User: What surface does this minibinder cover on its target, an HU family DNA-binding protein from the Bacteroidota/Chlorobiota group?

Target: MSQEELINMISERAGISKQTVRDIIGTFAEVWSEEILLQGELDLDTIGEFLIEHRPGRKAMNTETKEVFLIPPKDYLSFTPSRELIEWSNKPA

Starting binder: GRLTWDEFERLVDRADPGLSPEQKEKLKDFMKEFQELAVRAFLARGPASSREEVLEQVRESVEEGSARLLEILRRRQ

The predicted pose of the binder on its target:
Amino acid sequence: MSQEELINMISERAGISKQTVRDIIGTFAEVWSEEILLQGELDLDTIGEFLIEHRPGRKAMNTETKEVFLIPPKDYLSFTPSRELIEWSNKPA
Amino acid sequence: GRLTWDEFERLVDRADPGLSPEQKEKLKDFMKEFQELAVRAFLARGPASSREEVLEQVRESVEEGSARLLEILRRRQ
């Protein structure tokens, strides 16, 4: 997995134990998932903001058959980038 | 919720209280790059339509962000 190789490289270059680096990367992934799913929003300071928007269910009609059907409620994830991210994405990698 | 850089630093201090300011600054720089690449990978996958899809998309994005940062660091000597 590329993640384990990344952990090793950060550990070597920062002089930090592999376990500490692994813990921090894992915590970021966990916070990212949990805050979005449990709280419906996450603001990553220099990156941007994730927000879950809830679209309620509604009835619709098939225009060919005239049958009414339900469009189920649906959650959508939106993202608003920060100024810092926009500046970074404009730079060559 | 929020994950400010100050909150992240507190998480780092809890995980390893013995880190020097220089070590923390290096880790911060790596994590900023990683977060940017992982978020870009997440956005490139498009909308997720269920909780399970969000979880999977985060996992995939962390892996892709890891692969991309690893390539960058290997070139940066």

Advisor: It covers a largely hydrophobic face, running from the target's N-terminal helices, around L6, I24, F28 and W32, onto the strands bearing F50 and F79. Every structure and binding effect here is computed, not measured. Each mutant is compared with the parent, the best binder so far.

User: What does V to I at position 54 of the binder do?

Advisor: Predicted affinity rises. V54 packs against target L37, while I54 also reaches I36, so the extra carbon probably fills out this hydrophobic patch. This mutant becomes the parent.

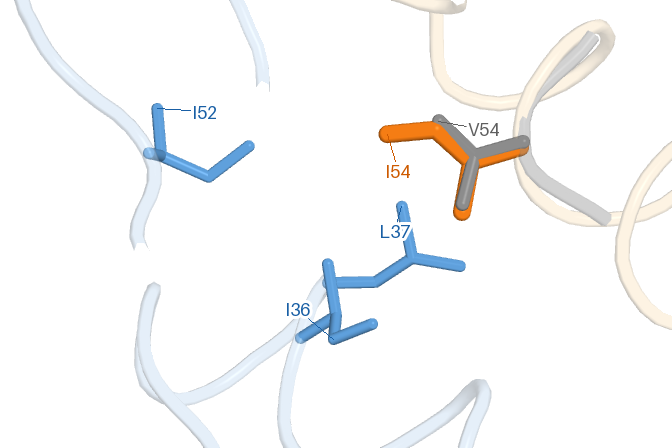
V to I at position 54 near target I36, L37 and I52, with the old side chain gray, the new one orange and target residues blue. In every panel, a dashed line is a polar contact in that particular model; the discussion ignores those that don't recur across predictions.

User: And K to Q at 26 with S to Q at 66?

Advisor: The pair is predicted to impair binding. Position 26 still touches target A14, but Q66 loses target S2, and binder F34 loses target L6 and I25. Glutamine may crowd the site at 66, though neither substitution is isolated.

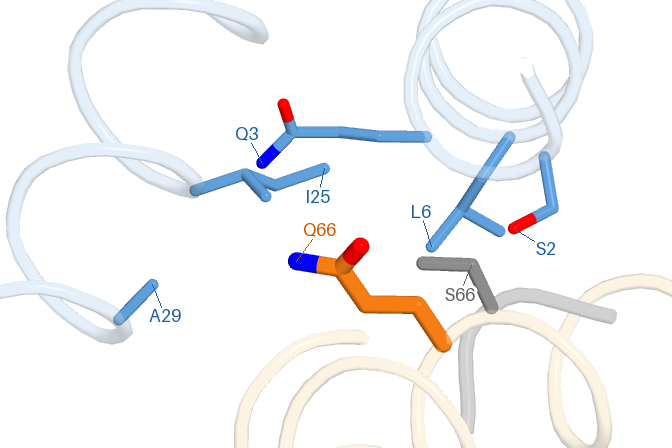
S to Q at position 66, near target S2, Q3 and L6.

User: What about D to Y at 16 and S to R at 61?

Advisor: Predicted affinity falls sharply, and the binder cannot be placed reliably. In the parent, D16 hydrogen-bonds to target T20 and S61 sits against target W32. Either larger replacement could be responsible.

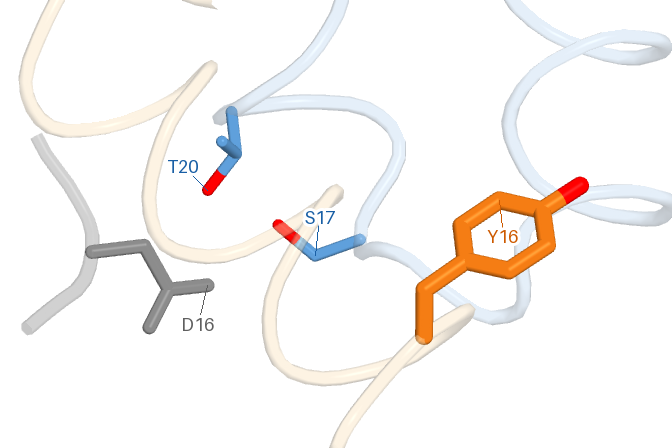
D to Y at position 16, overlaid on the parent's pose, near target S17 and T20.

User: Suppose G becomes N at 1, T becomes N at 4, and K becomes Y at 26?

Advisor: Predicted affinity hardly moves. N1 trades a backbone hydrogen bond with target E41 for bonds to E35 and Q39. N4 settles against target D45, and Y26 adds target I10 and R13. Losses, including binder W5's bond to target T46, may offset these gains.

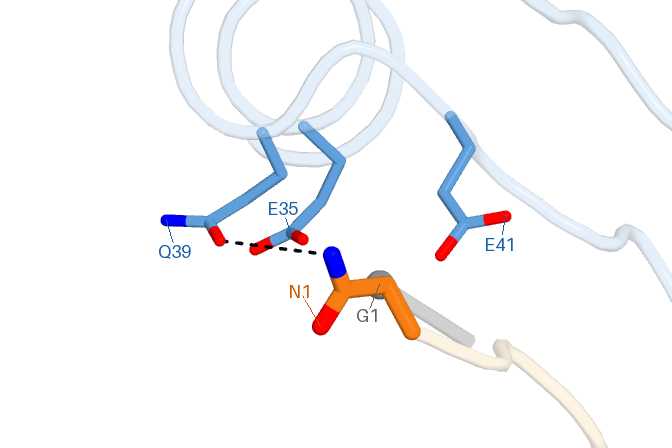
G to N at position 1, near target E35, Q39 and E41.

User: How does F to M at 42 fare?

Advisor: It is a poorer predicted binder. F42 packs against target W32, F50 and L77, and methionine loses L77. A flexible chain probably fills this aromatic site less well than a ring.

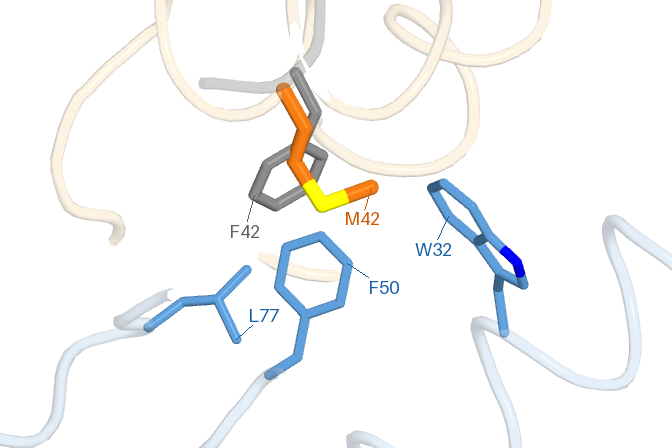
F to M at position 42, near target W32, F50 and L77.

User: K to R at 26, plus L to A at 70?

Advisor: Predicted binding is essentially unchanged. R26 keeps the contact with target A14. A70 still touches target E5 but loses M9, at no evident net cost.

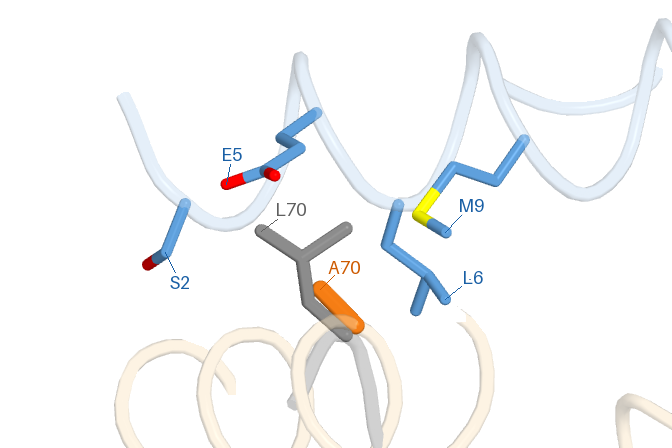
L to A at position 70, near target S2, E5, L6 and M9.

User: What happens with R to T at 40, V to F at 58 and S to F at 61?

Advisor: Predicted affinity is much lower. T40 loses arginine's hydrogen bond to target S89. Both new rings meet target W32, with F58 also reaching I36 and L77, and F61 reaching F50. Meanwhile binder F34 loses target I25 and F28, which suggests that the added bulk shifts the neighboring helix.

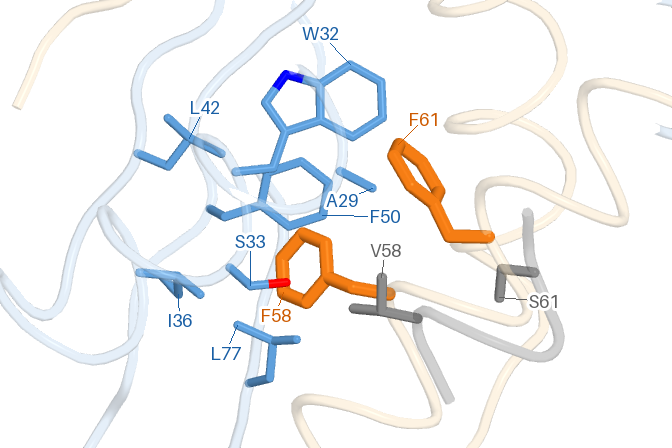
V to F at position 58 and S to F at 61, near target W32, I36, F50 and L77.

User: And F to W at 42?

Advisor: Predicted affinity falls. Tryptophan keeps target W32, F50 and L77 and adds F79, so its own contacts don't explain the result. As with methionine here, binder I54 loses target I36, hinting that phenylalanine best suits the surrounding packing.

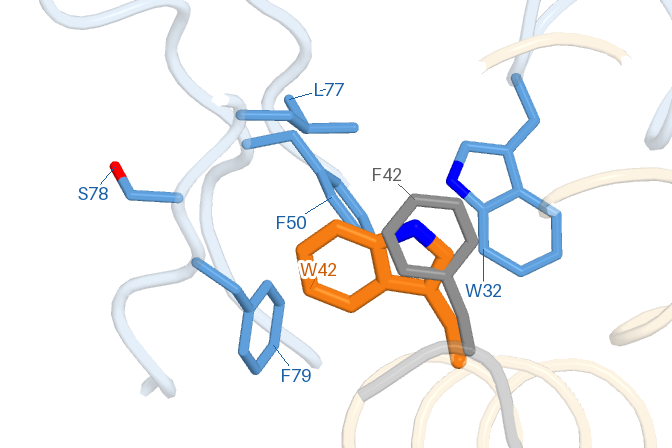
F to W at position 42, near target W32, F50, L77 and F79.

User: How about D to T at 16, Q to T at 23 and F to V at 34?

Advisor: These are predicted to impair binding severely, and no dependable bound arrangement emerges. In the parent, D16 bonds to target T20, Q23 bonds to the backbone of target G15, and F34 covers target L6, I25 and F28. Any of these could be disrupted.

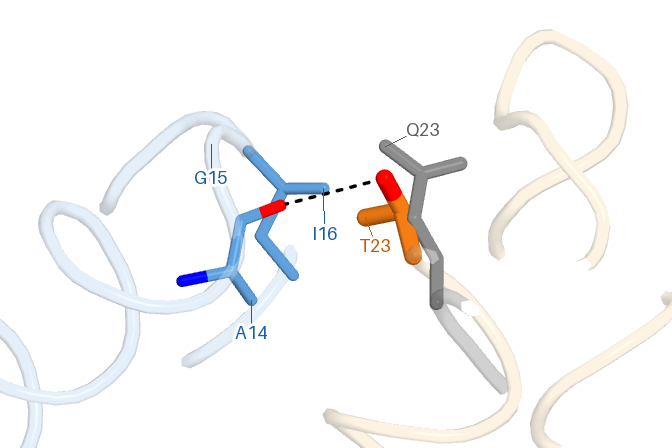
Q to T at position 23, near target A14, G15 and I16.

User: R to K at 2, F to Y at 30 and E to M at 36?

Advisor: This is a better predicted binder and becomes the parent. K2 touches target D43 without arginine's salt bridge, Y30 keeps target I10 and R13, and M36 keeps target I47 and W88 but loses L85. The contacts offer no clear explanation, although removing an acid from hydrophobic surroundings may help.

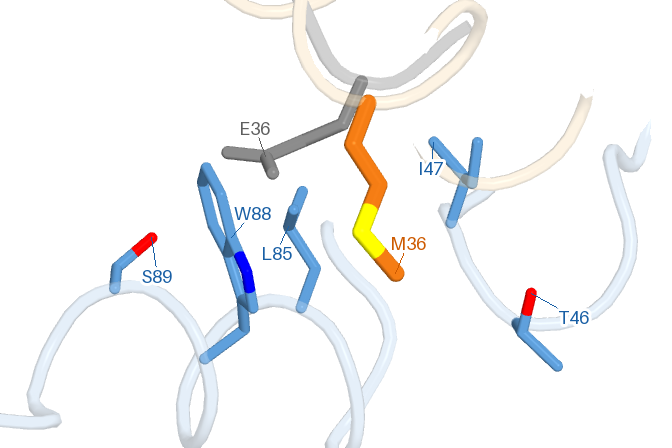
E to M at position 36, near target I47, L85 and W88.

User: What of L to N at 3, L to G at 43 and S to K at 49?

Advisor: Predicted affinity is lower. L3 forms backbone hydrogen bonds with target D43 and D45 and packs against L44, whereas N3 only grazes that strand, and binder G1 loses its pairing too. G43 gives up target F79, while position 49 stays peripheral. Lost strand pairing and hydrophobic packing are both plausible causes.

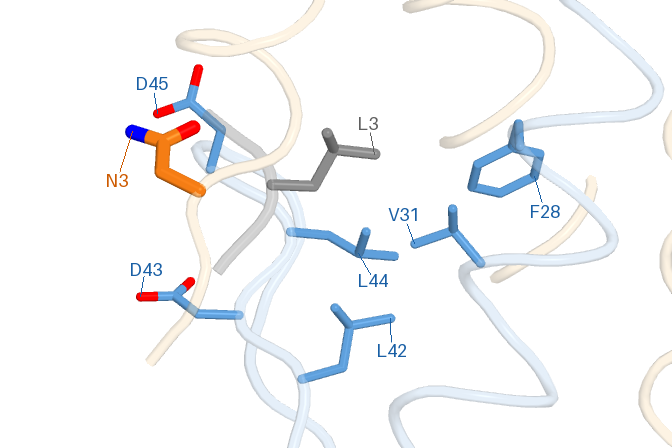
L to N at position 3, near target D43, L44 and D45.

User: And M to K at 36 with A to P at 48?

Advisor: Together they are predicted to improve binding, and both carry forward. K36 retains target I47 and W88 and regains L85, presumably through its long hydrocarbon stem. P48 packs against target L77, which alanine scarcely reaches. The credit could belong to either.

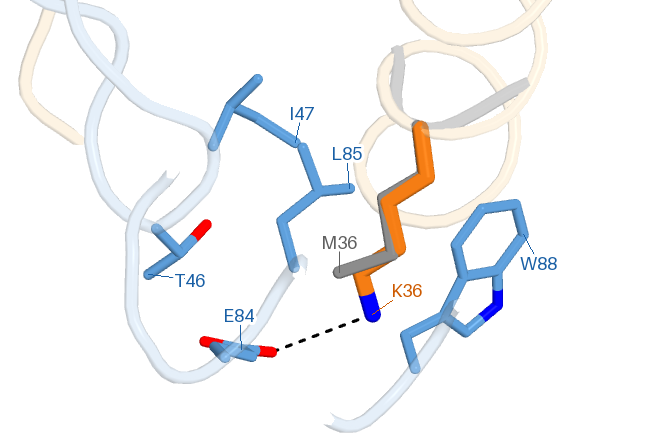
M to K at position 36, near target I47, E84, L85 and W88.

User: What does L to F at 3 do?

Advisor: It leaves predicted affinity about level. F3 preserves the backbone bonds to target D43 and D45 and the packing on L44, so either hydrophobic side chain seems to serve. The parent keeps leucine.

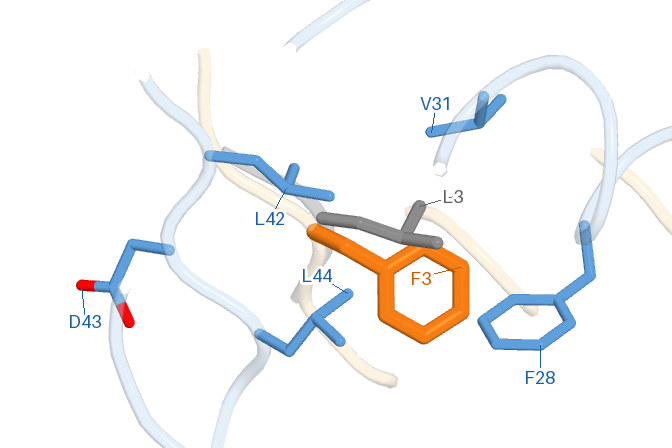
L to F at position 3, near target F28, D43 and L44.

User: And L to F at 3 combined with V to I at 58 and S to A at 66?

Advisor: Predicted binding stays much the same. Each keeps its target partners: D43 to D45 for F3, W32 and S33 for I58, and S2, Q3 and L6 for A66. The serine hydroxyl appears dispensable in this combination.

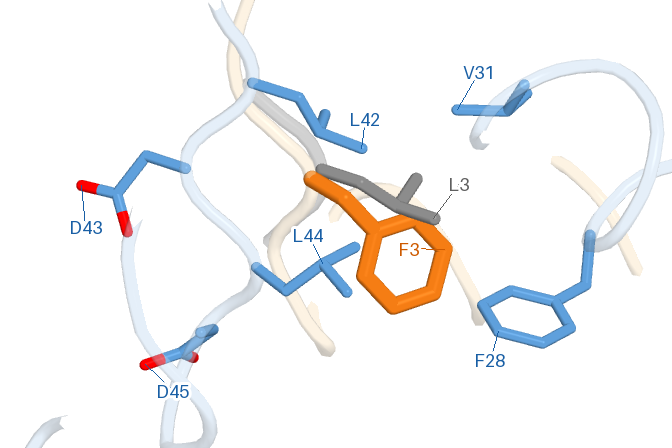
L to F at position 3, near target V31, D43, L44 and D45.

User: What about A to L at 38?

Advisor: Predicted affinity falls steeply. A38 lies against target W32. Leucine adds target F28, but binder K36 loses target L85 and W88, suggesting that the larger side chain wedges the helix out of position.

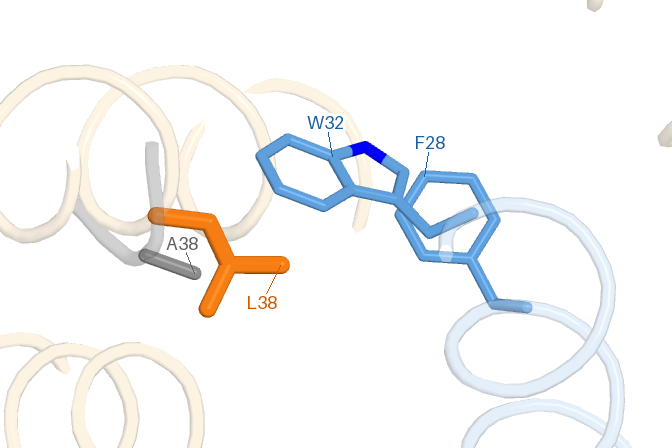
A to L at position 38, near target F28 and W32.

User: Q to M at 35 with V to I at 58?

Advisor: Predicted affinity holds steady. M35 touches target F28 and I47 just as glutamine does, and I58 keeps target W32 and S33. The parent stays.

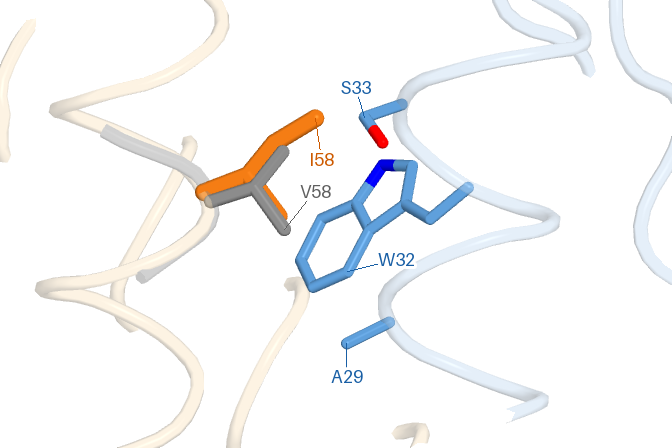
V to I at position 58, near target A29, W32 and S33.

User: Which design comes out best, and what does this target want?

Advisor: The best carries K2, Y30, K36, P48 and I54, with far higher predicted affinity than the start.

Final binder: GKLTWDEFERLVDRADPGLSPEQKEKLKDYMKEFQKLAVRAFLARGPPSSREEILEQVRESVEEGSARLLEILRRRQ

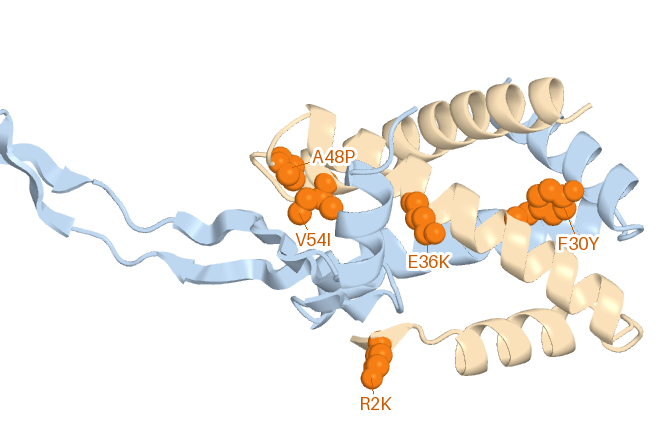
The final complex, with the target pale blue, the binder pale orange and side chains differing from the start as orange spheres.

The predictions favor a close hydrophobic fit around target W32: alanine at binder position 38, phenylalanine at 42, and isoleucine at 54 against target I36 and L37. They also favor leucine or phenylalanine at 3, where the binder pairs with the target's strand. Binder K36 and P48 are supported as a pair. Binder D16, Q23, F34 and L43 look worth keeping, though they change only in combinations.

Avoid leucine at binder position 38 and methionine or tryptophan at 42, and be wary of bulk at 58, 61 and 66. On this surface, extra contacts often come without higher predicted affinity, so choose side chains that leave their neighbors' packing intact.